Designing a minibinder against an SGNH hydrolase-type esterase from Rotaria sordida

Where strands and a helix meet on this target, oily side chains lie beside amides and charges of both signs. The chemical problem is to cover the oily surface while compensating any polar groups that lose their water. The target is an SGNH hydrolase-type esterase domain-containing protein from Rotaria sordida, possibly a single domain of it, and the binder has 84 residues. All structures and effects on binding are a prediction model's informed guesses, not measurements.

Target sequence: MASKCRMFKVNISNIINVELIAKSECNCERMAELMASVEGKSKLNDTSVVLFSLGTNDIAQLGVDLTLKRCQWLIEYTRRNFSGIQTIGWMKLSPRWKPSRFFSGHEFANLHHEFNDRLYVLSKEINIDVIDAKLQTEDIRVQDGLHPTLSSGRQKFENVQQQWFAQQAMHVSKTTVQQLQQQQHNRRTIITTTII

Starting binder: MTEEELDRLDAEALARFVVGLLRALGFPVRVLPPVSDRSPRYQIDPPREHGGGPLVIEFEERPDGEVVVRVYTPEEAEEARRRR

Folding the sequences together gives this model.
Amino acid sequence: MASKCRMFKVNISNIINVELIAKSECNCERMAELMASVEGKSKLNDTSVVLFSLGTNDIAQLGVDLTLKRCQWLIEYTRRNFSGIQTIGWMKLSPRWKPSRFFSGHEFANLHHEFNDRLYVLSKEINIDVIDAKLQTEDIRVQDGLHPTLSSGRQKFENVQQQWFAQQAMHVSKTTVQQLQQQQHNRRTIITTTII
Amino acid sequence: MTEEELDRLDAEALARFVVGLLRALGFPVRVLPPVSDRSPRYQIDPPREHGGGPLVIEFEERPDGEVVVRVYTPEEAEEARRRR
Repeated sequence: MASKCRMFKVNISNIINVELIAKSECNCERMAELMASVEGKSKLNDTSVVLFSLGTNDIAQLGVDLTLKRCQWLIEYTRRNFSGIQTIGWMKLSPRWKPSRFFSGHEFANLHHEFNDRLYVLSKEINIDVIDAKLQTEDIRVQDGLHPTLSSGRQKFENVQQQWFAQQAMHVSKTTVQQLQQQQHNRRTIITTTII
Repeated sequence: MTEEELDRLDAEALARFVVGLLRALGFPVRVLPPVSDRSPRYQIDPPREHGGGPLVIEFEERPDGEVVVRVYTPEEAEEARRRR
């Protein structure tokens, strides 16, 4: 069964609209292609807050150095093409021991740590939030060494995203309400995340 | 877990995320009886100033794996249920 690209759009109220973009086995290039598509542009043109959860597939192909350059490129691409986005976040990578073509499972612990440390440094330069689900090895499925467990791993991963989006939505909603009161229009806050 | 099992969870995963986000924002969320096993529904009770009263969110999983999310008033949700 091939992984599917799925996009969801939820209109909760006149104030908050949630869009969720999920793409399995995604890397920075595939995400940019999705964002450039008709569907991606439609969902992102009204988006104020974006959270990326990417990088492990890029590291598997290119190593940490080039992956960080791709992350920066994707963020710059996002800001250049979607001017309504006010906040960008990036999830730290969780533990991984699933091997790739170029790296053993043992190597990934160091690769992900190095990526996360350097991502934090980069985040100060490019003004993004770095979000840590604090997943430990016991939170990752033993059989695949990559995906969170359906119990603790999933819960931690989803909870941190939900809390971060709620905080950003409150900030954007306050700003949007002030702007709408000046313009006398109801406007929507759209929250979009990529889950991989 | 198989990829089919992961795909089967897509509507549930989206529902968990959206409901969790709404609760984190302070909106009370109640589970409603589903229209079918693959169409979970939730009622959201917005603050009194919001207008329109409660809203119903339905997550429908289509046969092709697409999840369609609909937001109704309770009256619209009842009419939509009867049409199915």

Each mutant is made from, and compared with, the baseline: the best design so far, initially the starting binder. Edits are always to the binder.

Mutant 1. Glu4, in the binder's first helix, has no lasting target contact, and Val71, in its fourth strand, grazes target Asn11. Is changing glutamate 4 to arginine and valine 71 to phenylalanine expected to enhance or reduce affinity? Prediction: Neither, and the baseline stays. The pose shifts, but Arg4 finds no steady partner and Phe71 still only grazes Asn11. Both positions seem peripheral.

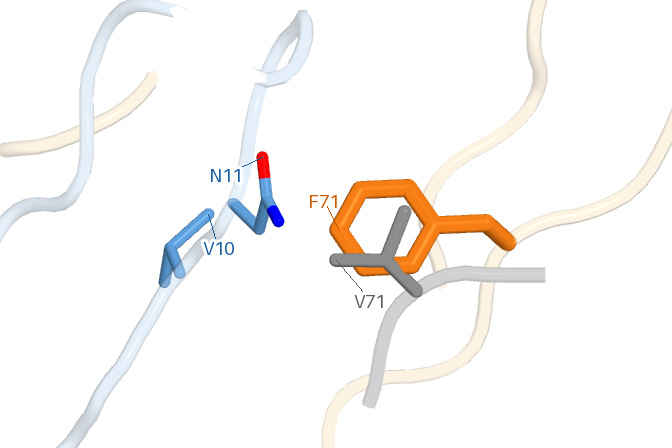
Valine 71 to phenylalanine near target Val10 and Asn11, with the old side chain gray, the new one orange and target residues blue. Dashes in these pictures mark polar contacts in a single prediction; a bond that most other predictions lack is treated as absent in the text.

Mutant 2. The binder's helical Arg16 forms a salt bridge with target Glu158 and rests against target Arg154, despite their shared charge. What predicted consequence does arginine 16 to glutamate have for binding? Prediction: Binding weakens, and the edit is dropped. The mutant cannot be placed reliably on the target. Although glutamate might complement Arg154, losing the bridge and facing Glu158 with another acid probably costs more.

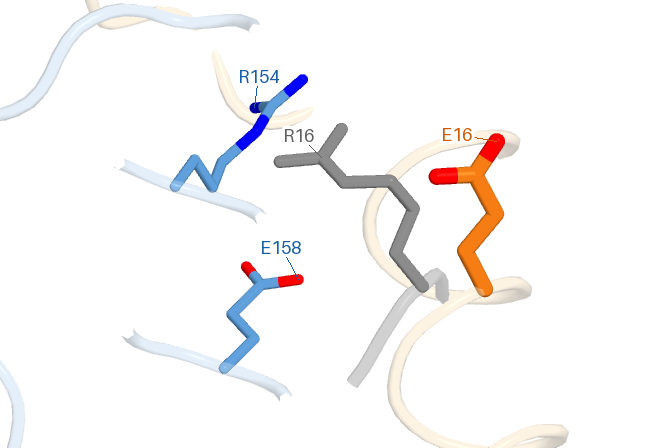
Arginine 16 to glutamate, with target Arg154 and Glu158.

Mutant 3. Leu25, in the binder's first helix, lies against Ala166 and Met170 of the target's helix. Would leucine 25 to glutamine make the modelled binding worse or better? Prediction: Worse, so leucine stays. No trustworthy pose emerges. Glutamine is similar in size, but its amide needs hydrogen bonds that these nonpolar side chains are unlikely to supply.

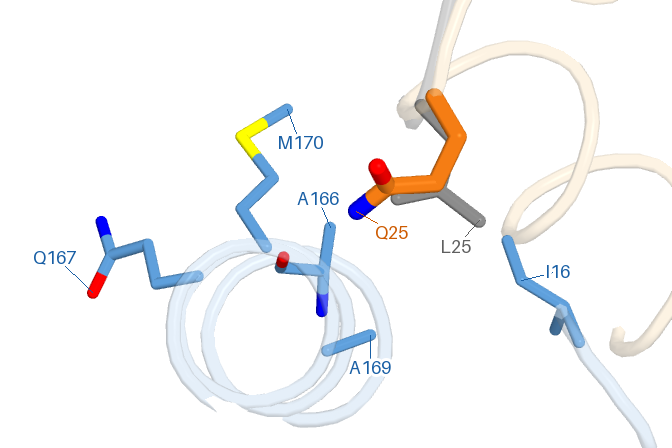
Leucine 25 to glutamine, overlaid on the baseline's pose near target Ala166 and Met170.

Mutant 4. Next door, binder Ala24 only brushes target Gln162, Gln163, Ala166 and Met170. With alanine 24 to lysine, would you expect a stronger or weaker binder? Prediction: Stronger, and this becomes the baseline. Lys24 hydrogen-bonds to target Asn159 and Gln162 and lies along Gln162 and Gln163, while binder Leu9 gains contact with target Phe8. Lysine's length and hydrogen-bond-donating tip likely suit amides that alanine can scarcely reach.

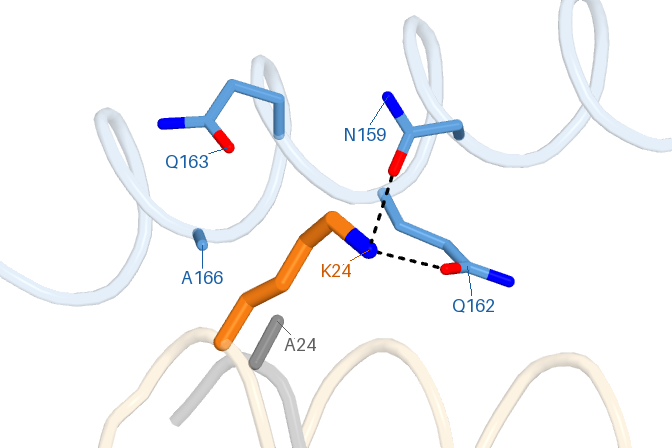
Alanine 24 to lysine, with target Asn159, Gln162, Gln163 and Ala166.

Mutant 5. Early in the binder's helix, Glu4 has no steady partner and Leu6 rests on target His147. Is predicted binding improved by glutamate 4 to serine together with leucine 6 to valine? Prediction: It appears not; little changes, and neither edit is kept. Ser4 is also unengaged, and the shorter Val6 merely skims target Arg141 and His147, suggesting that leucine's contact is worth little.

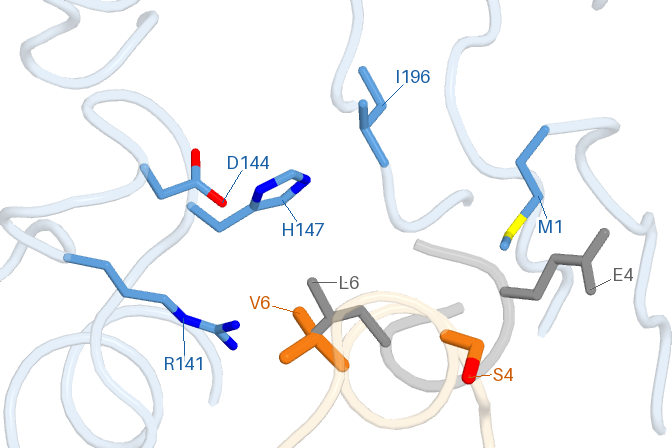
Leucine 6 to valine and glutamate 4 to serine, with target Arg141, Asp144 and His147.

Mutant 6. The baseline's Leu6 still leans on target His147. Is leucine 6 to lysine expected to be affinity-enhancing or affinity-reducing? Prediction: Neither, so the baseline stands. Lys6 holds no steady contact, and binder Glu3 no longer sits near the like-charged target Glu25. Position 6 is probably exposed enough to leave a charge in water.

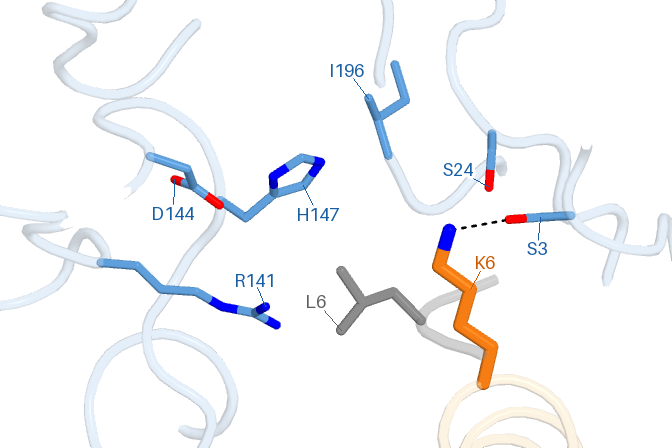
Leucine 6 to lysine, with target Arg141, Asp144 and His147.

Mutant 7. What does leucine 6 to phenylalanine, which puts a ring in place of the side chain touching target His147, do to computed binding? Prediction: Essentially nothing, and leucine remains. Phe6 settles against target Arg141 and Leu150, while binder Asp7 loses its hydrogen bond and packing with target Ser24. With small, charged and aromatic replacements all comparable, position 6 seems to contribute little.

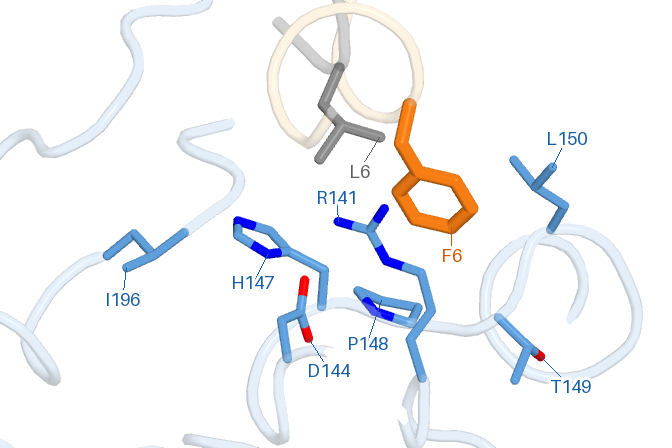
Leucine 6 to phenylalanine, with target Arg141, His147 and Leu150.

Mutant 8. The binder's helical Leu22 contacts target Ile12, while His50, in a binder loop, has no stable partner. Would leucine 22 to alanine plus histidine 50 to phenylalanine make predicted binding worse or better? Prediction: Better, and both edits enter the baseline. Ala22 makes no steady contact, but binder Leu21 now meets Ile12. Phe50 nestles against target Ile15, Ile16 and Ser173, and its backbone hydrogen-bonds to that of target Asn14. Binder Pro46 and Ile57 gain contacts with target Ser13 and Val10, respectively, while Leu6 leaves target His147. Burying the ring plausibly helps, but neither edit is tested alone.

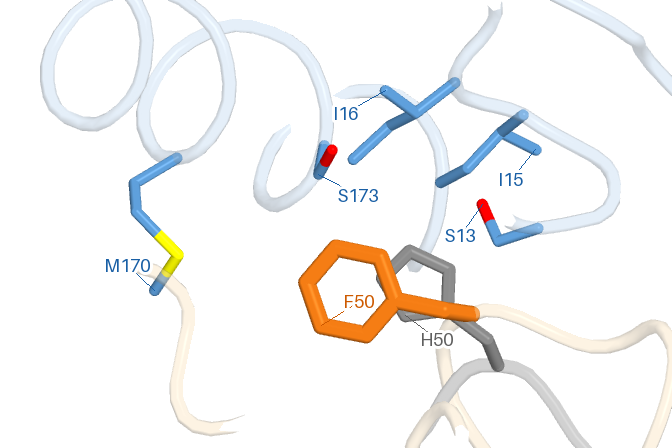
Histidine 50 to phenylalanine, with the old binder overlaid on the new pose near target Ile15, Ile16 and Ser173.

Mutant 9. Binder Arg16 still pairs with target Glu158 and lies against Arg154. With arginine 16 to tyrosine, would you expect a stronger or weaker binder? Prediction: Weaker, so arginine is retained. Tyr16 finds no lasting partner, and binder Phe17 trades target Val18 and Phe165 for Glu158. Like glutamate, tyrosine removes the charge clash with Arg154 but forfeits the salt bridge, which appears to matter more.

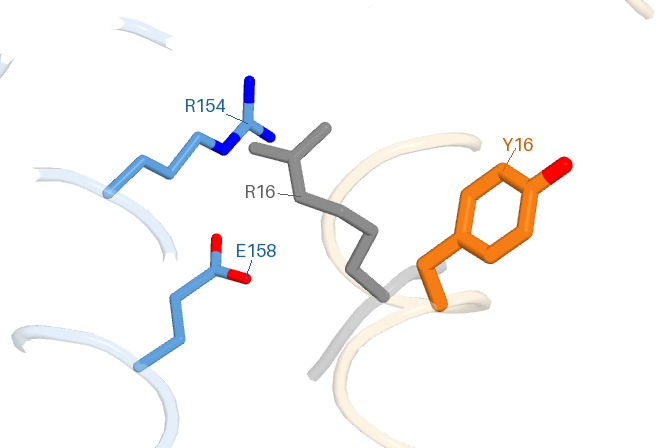
Arginine 16 to tyrosine, with target Arg154 and Glu158.

Mutant 10. Glu49, in the binder loop beside Phe50, just reaches target Val177. Is modelled binding improved by glutamate 49 to alanine? Prediction: It appears not; the result is comparable, and the baseline holds. Ala49 lightly touches target Ile15 and Val177, and Phe50 gains a backbone hydrogen bond with target Ser13. The acid apparently neither helps nor hinders much.

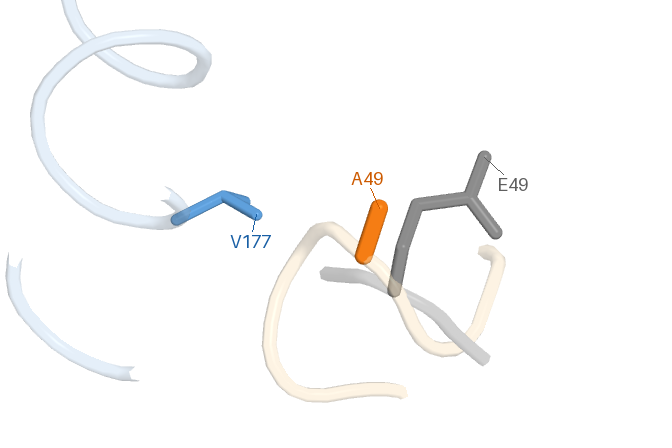
Glutamate 49 to alanine, with target Val177.

Mutant 11. In the binder's first helix, Glu3 brushes target Lys4 and Gly20 brushes target Gln162. Is changing glutamate 3 to lysine and glycine 20 to leucine expected to enhance or reduce affinity? Prediction: Reduce it greatly, and both edits are discarded. No dependable pose is found. Lys3 could repel target Lys4 and Arg6, and Leu20 could crowd the target's helix, but their effects cannot be separated.

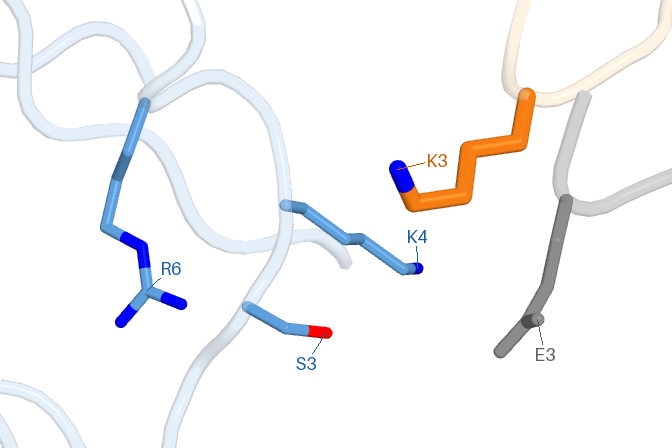
Glutamate 3 to lysine, with target Ser3, Lys4 and Arg6.

Mutant 12. Binder Ala13, one helical turn from Arg16, makes slight contact with target Glu158. What predicted consequence does alanine 13 to asparagine have for binding? Prediction: Binding weakens, so alanine stays. Asn13 only grazes target Arg154, and Arg16 loses both its salt bridge with Glu158 and its packing against Arg154. The larger side chain may disturb that arrangement, and new binder contacts with target Phe8, Lys9 and Val10 apparently do not compensate.

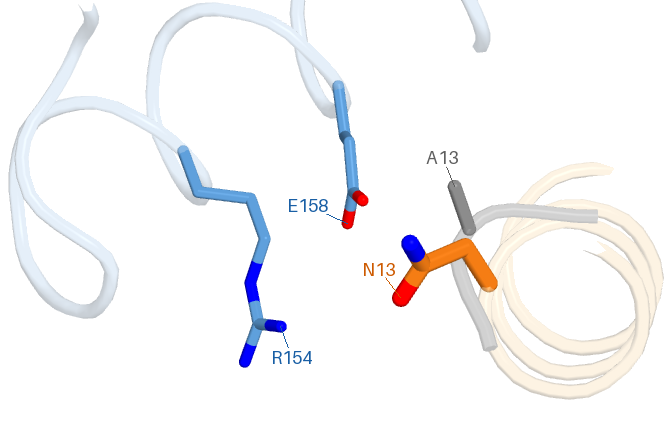
Alanine 13 to asparagine, with target Arg154 and Glu158.

Mutant 13. The binder's helical Asp10 lies against target Arg6, and its strand residue Val71 skims target Val10 and Asn11. Would aspartate 10 to tyrosine with valine 71 to serine make computed binding worse or better? Prediction: Better, and both edits join the baseline. Tyr10 spans target Arg6, Phe8 and Ala22 and hydrogen-bonds to the backbone of target Ser24, while Ser71 remains marginal. Binder Val18 gains target Ile12, though Phe50 loses its contacts with target Asn14 and Ile15. Tyrosine's ring and hydroxyl offer a likely explanation, but the edit is not isolated.

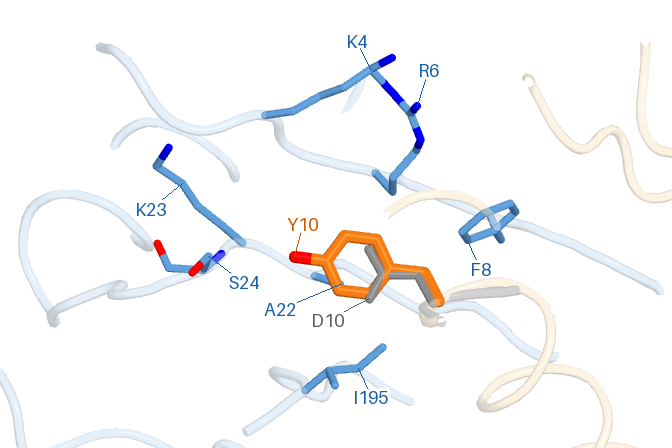
Aspartate 10 to tyrosine, with target Arg6, Phe8, Ala22 and Ser24.

Mutant 14. Leu55, in the binder's third strand, covers target Asn11, Ile12 and Ser13, while Ser71 grazes target Val10 and Asn11. With leucine 55 to arginine and serine 71 to valine, would you expect a stronger or weaker binder? Prediction: Neither, and the baseline is unchanged. Arg55 hydrogen-bonds to Asn11 and keeps contact with Ile12 and Ser13, and Val71 stays peripheral. Binder Val18 and Leu21 lose Ile12, and Asp7 loses its salt bridge with target Lys4, so gains and losses may cancel.

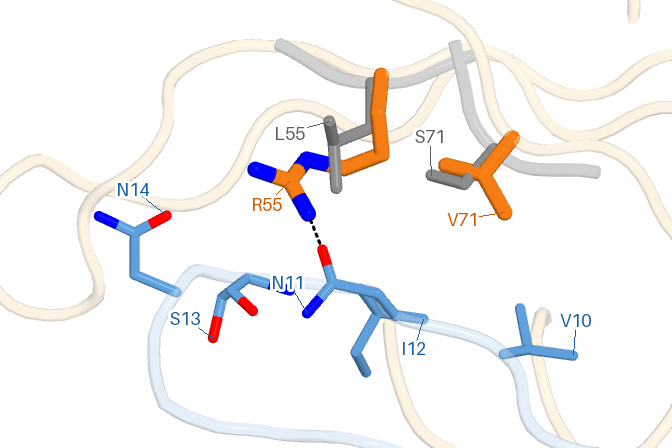
Leucine 55 to arginine and serine 71 to valine, with target Val10, Asn11, Ile12 and Ser13.

Mutant 15. Val18 of the binder's first helix sits against the target's Ile12 and Val18. Is predicted binding improved by valine 18 to asparagine? Prediction: It appears not; binding worsens greatly, and valine is kept. Asn18 touches the same residues plus target Val10, while binder Leu25 loses target Ala169 and Ile57 loses target Ile12. Burying an amide among hydrocarbon side chains probably costs hydration that contact alone cannot repay.

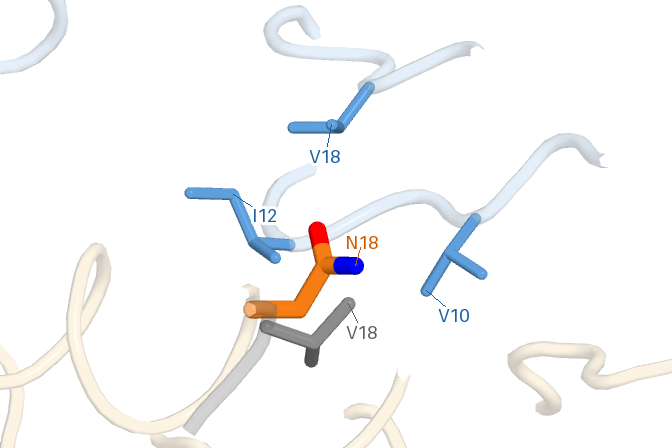
Binder valine 18 to asparagine, with target Val10, Ile12 and Val18.

The best design overall is mutant 13, with a confidently modelled interface and far better predicted binding than the start. It carries aspartate 10 to tyrosine, leucine 22 to alanine, alanine 24 to lysine, histidine 50 to phenylalanine and valine 71 to serine.

Final binder: MTEEELDRLYAEALARFVVGLARKLGFPVRVLPPVSDRSPRYQIDPPREFGGGPLVIEFEERPDGEVVVRSYTPEEAEEARRRR

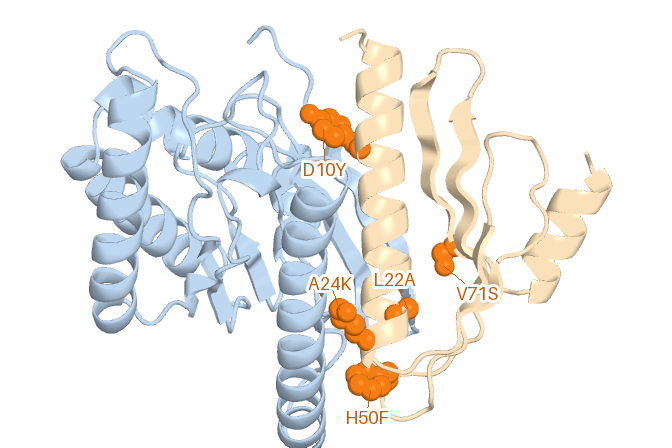
The final complex, with the target pale blue, the binder pale orange and side chains that differ from the start as orange spheres.

The predictions favor a nonpolar core, with binder Leu14, Phe17, Val18, Leu21, Leu25, Ile57 and Val69 covering the target's strand residues Phe8, Val10, Ile12, Val18 and Leu20 and helix residues Phe165, Ala166 and Met170. Around it, they favor long, positively charged binder side chains: Arg16 for target Glu158 and Lys24 for the target's Asn159 and neighboring glutamines. Aromatic rings at binder positions 10 and 50 extend the interface, although each arrives with a second edit. Binder positions 4, 6, 49 and 71 appear tolerant, and 55 accepts arginine in the combination tried. The predictions argue against polar amides at binder positions 18 and 25, replacing Arg16 with glutamate or tyrosine, enlarging Ala13 to asparagine, and combining Lys3 with Leu20.